Researcher: The target is mitochondrial 5-demethoxyubiquinone hydroxylase, an enzyme of coenzyme Q synthesis, from a basidiomycete fungus. The site combines its N-terminal region with helices much later in the chain. The binder is a nanobody, numbered sequentially rather than by an antibody scheme.

Target sequence: MIARAKARLLLGARLPVFGRQARTQGKGVTSLASSAYSADDTAPSVEINSASTTAASTPKLGTASTPYLSAHDRLLLSQMLRVDHAGEVAANTIYEAQADVFRRLGDFQTEQLMLEMWVTEKKHLRVVTDILRQHRVTPSKLLPVWSAAGSLLGGVTALLGKEAAMACTEAVETVIGEHYDDQLDHLSSLVDQNDAGSRDTGFPHEGVDPSLPLLSSVIKEFRDDELEHLDTAVEHDAQQAPAHALLSAVVGWGCRAAIQVAGRY

Starting nanobody: EVQLVESGGGLVQPGGSLRLSCAASGFLFSAYDMSWVRQAPGKGLEWVSYIYSNGGSTNYADSVKGRFTISRDNSKNTLYLQMNSLRAEDTASYYCARIRAFTGEPDVWGQGTLVTVSS

Structure prediction before any mutation:
């Protein structure tokens, strides 16, 4: 209710709120992008014995998949990917706990809904784990905390009822999806800088990191999947949860705080 | 930097046609829904048209339905608004807006292009 209704009110005109069904037709592309990252547990070694005349274009050992990014940009990418991984760990524990609660309460219809949404998050976690390996990014040191918080949040909201569980989903998917949106803008900037740097070296096919556009495709897929889950939560009465505004604020603030911490630790 | 730049506005007679363009840069254009919004002189913002990121579905305000056509070319990072059968009440500044997927809120606006429909 809050974000979409707020947008309509702020504009003073009716903005249409449309489902993302047309966008889900890209699931085949999603599978292809995800498959490119499902190699073995060793990231491809991108050791480029470059004849480049510039130190900035020379790959460093241990720069797998993005040898041509600056050290600063690689750090930002690493922080971004670490957050993505921690978020997918938490999402998996949320859905797992919610499904377990609804099963024990005999609400098999809601359990099935949680299991269906959880399939997507299992794929996300598998893919982002492979991405971390290929980019040699260390996972968050606080993964046990993220897991415990997710299980607690999922369990408690499911015990409060279907509407509270859906409101949790709405709040989490909004924050995580907005985070993925912000990452798409950042990745677009990195792709642009990477292309420009390649042309400046005088070697137009060297110095370009093909993993950056691929990563953008994967993040777009993840963002679109979270939009589908958000719409599902709203359609299943998330907005009718008891104290919806309070629940949404607490979950949303908690997720935003966790994102800041997960990037650092 | 994320940017939207509108063009194609001008003076046109009632019943005439005009095509607006919006050039997008600095973001993955194909990932975002887009919208046209207009503001008549001294009035508030009025939503005009909406298009999905893949170009597959479009929606229009009742006041422009059948006369205006929104389209996009994701390969050129460009959004279009074809305006036909223009009326005096269509006189406004027209803005291109990127729609933030999770909030449904416009988060990036162009500078606007003025369309004046006058005999």

Modeller: The structures and binding effects here all come from calculation, not experiment. The starting nanobody has no reliably predicted position on the target.

Researcher: What happens with alanine in place of Pro106, in CDR3?

Modeller: The proline has no contacts that can be assigned. This design ranks better and becomes the running best. Ala106 only grazes target Arg4, Ala7 and Leu11, so the benefit may come from freeing the loop of proline's backbone constraint.

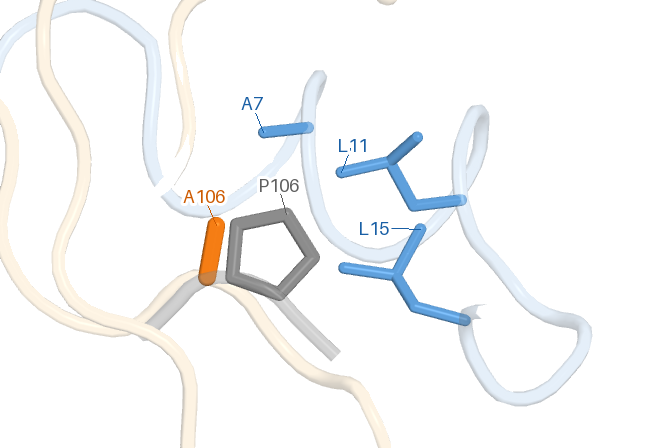
Alanine (orange) in place of Pro106 (gray), with target Ala7, Leu11 and Leu15 in blue. In every panel, a dashed line is a polar contact in that particular model; a bond that most other predictions lack is treated as absent in the text.

Researcher: CDR3's Arg98 forms a salt bridge with target Asp185. What about glutamine in place of Arg98?

Modeller: That ranks far worse than the running best, and the binder cannot be placed with confidence. Glutamine is shorter and neutral, so losing the charge pair is the likely cost.

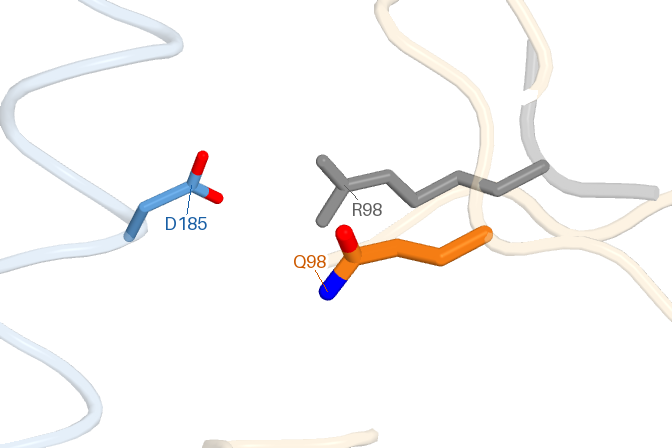
Glutamine in place of Arg98, with target Asp185.

Researcher: And methionine in place of Ile99 together with tyrosine in place of Phe102, both in CDR3?

Modeller: Ile99 rests against target Leu15, while Phe102 sits among target Glu173, Gly177, Arg223, Glu226, Leu227 and Leu230. The calculation strongly disfavors the pair and yields no dependable complex. Methionine's flexibility or tyrosine's added hydroxyl could spoil the fit, but neither edit can be singled out.

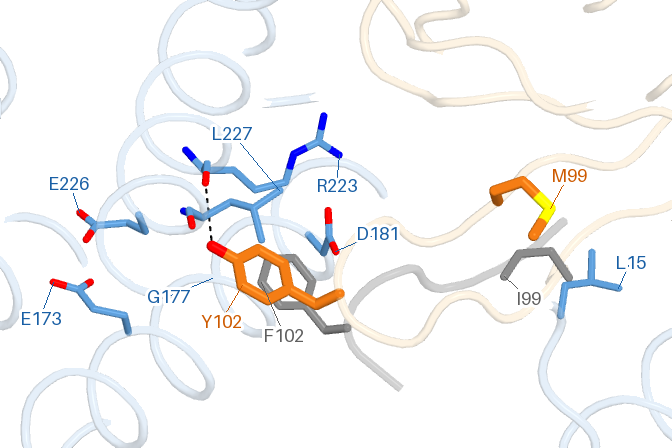
Methionine in place of Ile99 and tyrosine in place of Phe102, with target residues including Leu15, Glu173 and Leu227.

Researcher: In CDR1, Gly26 lies just within reach of target Ser188 and Asp192. How does tyrosine in place of Gly26 fare?

Modeller: It ranks about the same and is not kept. The ring merely brushes those same residues, suggesting it has little to grip at this edge. Elsewhere, binder Tyr52 trades contact with target Ala22 for Arg20, and binder Thr103 gains a hydrogen bond to target Glu178, without net benefit.

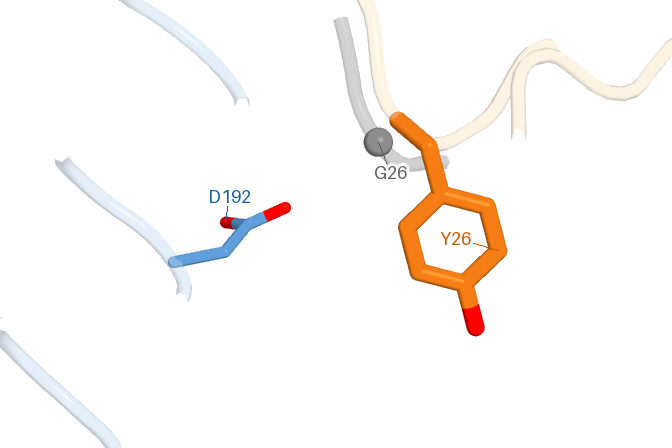
Tyrosine in place of Gly26, with target Asp192.

Researcher: What about lysine in place of Asp107, in CDR3?

Modeller: Asp107 hydrogen-bonds through its backbone to target Arg4. The design ranks worse, and its docking is uncertain. A positive charge may be unwelcome near that arginine.

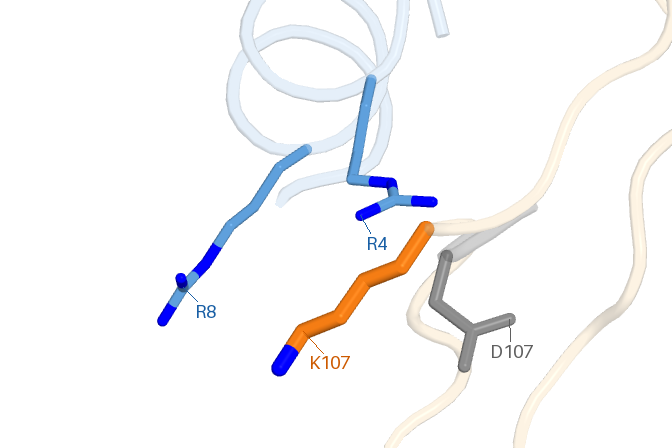
Lysine in place of Asp107, laid onto the earlier design's pose, with target Arg4 and Arg8.

Researcher: And histidine in place of Arg98, the partner of target Asp185?

Modeller: It is heavily disfavored, with no trustworthy pose. Histidine is short and mostly uncharged, so, like glutamine, it probably cannot replace arginine's salt bridge.

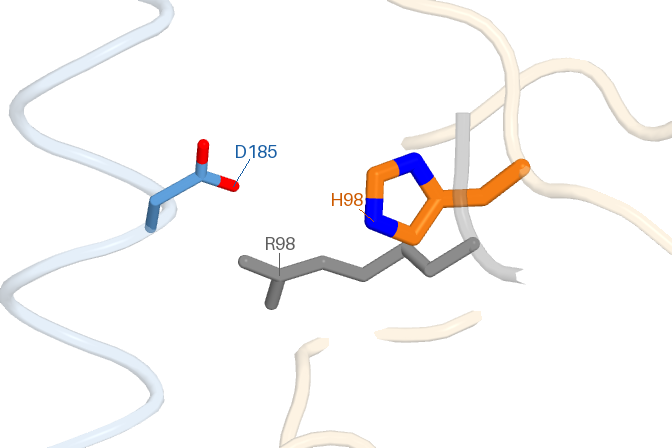
Histidine in place of Arg98, with target Asp185.

Researcher: How about glycine in place of Asp107, whose backbone bonds to target Arg4?

Modeller: The design ranks worse and lacks a settled placement. The backbone bond alone doesn't explain this, since glycine and lysine both retain those atoms. Aspartate may supply a useful negative charge or help shape the loop.

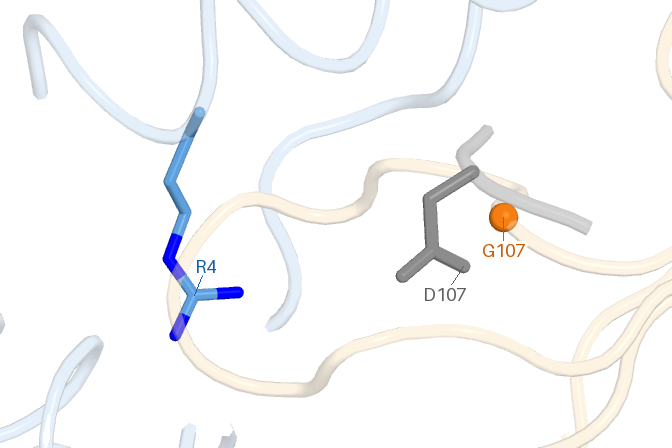
Glycine in place of Asp107, with target Arg4.

Researcher: What does histidine in place of Phe102 do?

Modeller: The phenyl ring lies against the target helices bearing Gly177 and Leu227. Histidine is disfavored by the calculation, leaving no reliable contacts to describe. Its smaller, polar ring probably covers that surface less well.

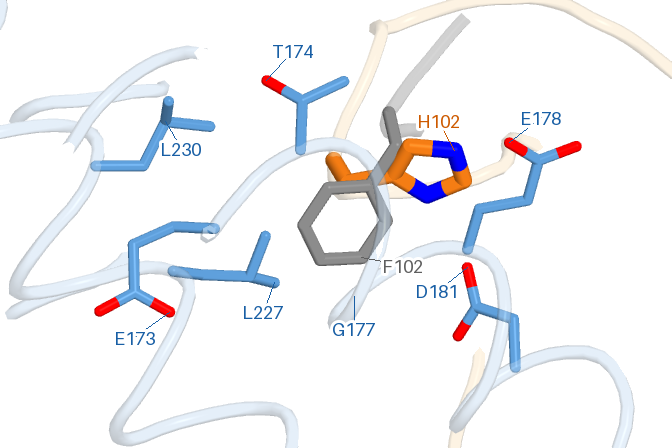
Histidine in place of Phe102, with target residues including Glu173, Gly177 and Leu227.

Researcher: CDR2's Tyr50 leans on target Leu15 and Phe18. What about phenylalanine in place of Tyr50?

Modeller: The ranking is essentially unchanged, and tyrosine stays. The new ring keeps its contact with target Phe18 but not Leu15. The hydroxyl appears dispensable beside these nonpolar residues.

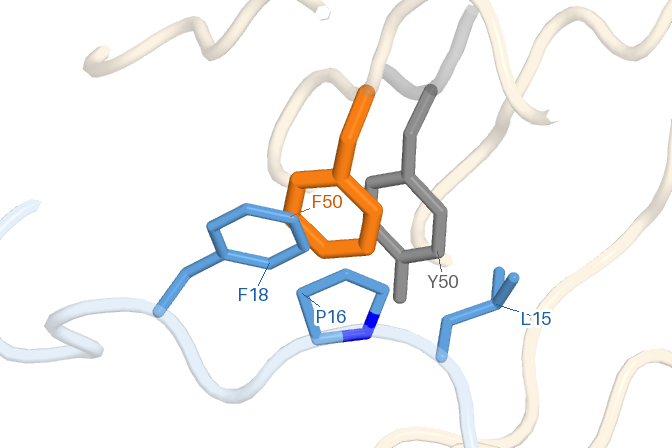
Phenylalanine in place of Tyr50, with target Leu15, Pro16 and Phe18.

Researcher: And threonine in place of Phe102, the ring lying against the target's helices?

Modeller: That design ranks far worse, and no convincing complex emerges. A small, branched, polar side chain probably leaves much of the ring's space empty.

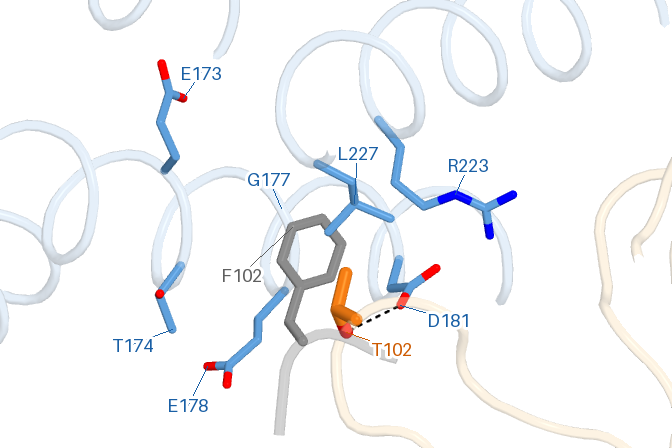
Threonine in place of Phe102, with target residues including Gly177, Arg223 and Leu227.

Researcher: CDR1's Asp33 makes a salt bridge with target Arg23. How does serine in place of Asp33 compare?

Modeller: The calculation disfavors it, and the binder's position becomes doubtful. Serine can hydrogen-bond but carries no charge, which suggests the ionic pairing matters.

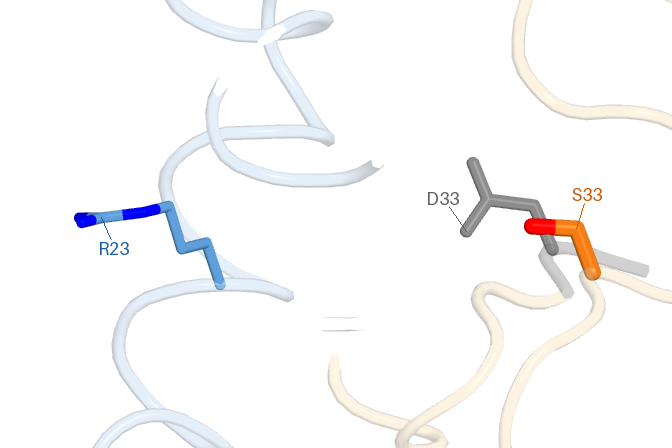
Serine in place of Asp33, with target Arg23.

Researcher: What about methionine in place of Phe102, whose neighbours include target Leu227 and Leu230?

Modeller: It ranks far worse, with the interface unresolved. Being hydrophobic is apparently not enough. Taken with histidine and threonine, this points to a need for a large, flat, nonpolar ring.

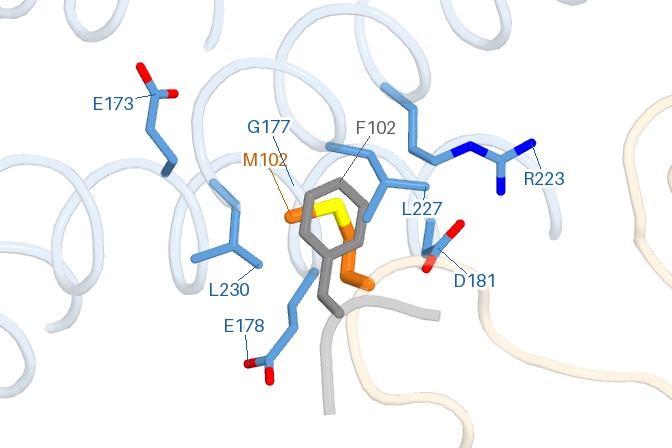
Methionine in place of Phe102, with target residues including Gly177, Leu227 and Leu230.

Researcher: In CDR2, what comes of methionine in place of Tyr52 plus isoleucine in place of Asn59?

Modeller: Tyr52 hydrogen-bonds to the backbone of target Phe18 and lies against target Phe18, Ala22 and Arg23. Asn59 also meets that phenylalanine. The design ranks worse and has no credible pose. Losing tyrosine's ring and hydroxyl is a plausible cause, though the two edits cannot be separated.

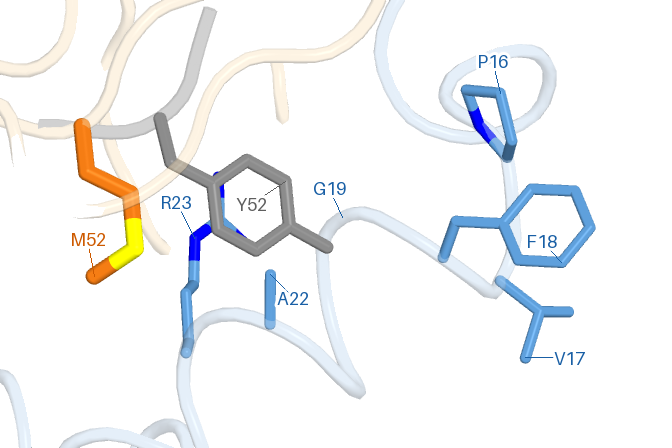
Methionine in place of Tyr52, with target residues including Phe18, Ala22 and Arg23.

Researcher: And phenylalanine in place of Tyr32, in CDR1?

Modeller: Tyr32 rests on target Asp181, hydrogen-bonding to its backbone and to target Asp185. The edit is strongly favored by the calculation and joins Ala106 in the running best. Phe32 still rests on Asp181, without either hydrogen bond. Binder Arg100 gains contact with target Glu178, and binder Phe102 with target Asp181. Removing the hydroxyl may let CDR3 settle closer. A hydrogen bond at an interface does not always repay the cost of stripping water from its partners.

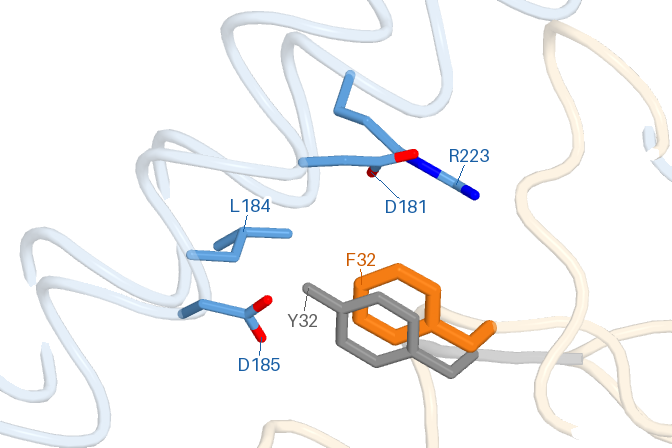
Phenylalanine in place of Tyr32, with target Asp181, Leu184, Asp185 and Arg223.

Researcher: In CDR3, what about leucine in place of Gly104 with threonine in place of Glu105?

Modeller: Gly104 shares a backbone-to-backbone hydrogen bond with target Leu15, and Glu105 skims target Arg14. This design ranks better, so both edits enter the running best. Leu104 nestles against target Val17 and Arg20 instead of making that bond, Thr105 has no lasting target contact, and binder Arg100 gains a salt bridge to target Asp181. Added nonpolar contact may help, as may removing a negative charge from a loop facing an acidic helix, but neither edit can take sole credit.

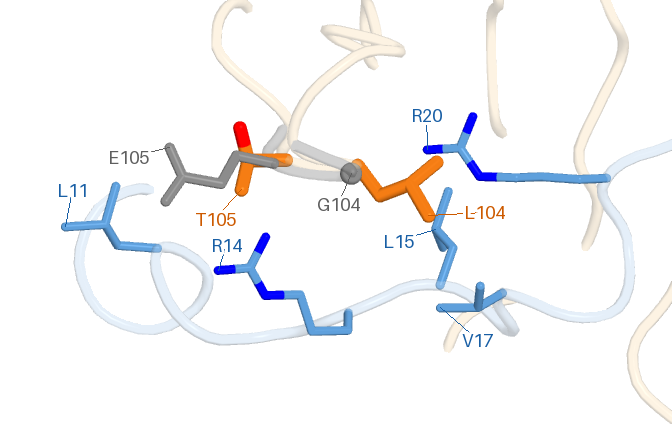
Leucine in place of Gly104 and threonine in place of Glu105, with target Leu11, Arg14, Leu15, Val17 and Arg20.

Researcher: Which design is best overall?

Modeller: The one carrying Phe32, Leu104, Thr105 and Ala106. It ranks far better than the start, and its interface is predicted with confidence.

Its sequence is: EVQLVESGGGLVQPGGSLRLSCAASGFLFSAFDMSWVRQAPGKGLEWVSYIYSNGGSTNYADSVKGRFTISRDNSKNTLYLQMNSLRAEDTASYYCARIRAFTLTADVWGQGTLVTVSS

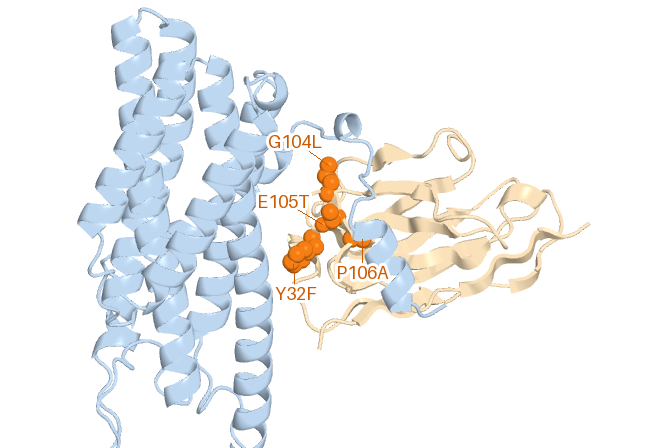
The whole final complex, with the target pale blue, the binder pale orange and side chains that differ from the start as orange spheres.

Researcher: So what does this target want from a binder?

Modeller: Against the later helices, the predictions favor nonpolar rings alongside positive charges. The binder supplies Phe32 and Phe102, with Arg98 pairing with target Asp185, and Arg100 with target Glu178, Asp181 and Asp182.

At the target's N-terminal region, they favor hydrophobic cover with polar anchors. Binder Trp47, Tyr50 and Ile99 surround target Leu15, framework Leu45 and Trp109 meet target Leu10, and binder Leu104 covers target Val17. Binder Asp33 pairs with target Arg23, while binder Tyr52 hydrogen-bonds to the target backbone from Gly19 to Gln21. Several of these roles rest on modelled contacts alone.

Within the binder, the predictions favor alanine over proline at 106 and keeping Asp107, while tyrosine at 26 or phenylalanine at 50 makes little difference. They weigh against neutralizing Arg98 or Asp33, restoring the hydroxyl at 32, and giving up Phe102 for a smaller, more polar or more flexible side chain.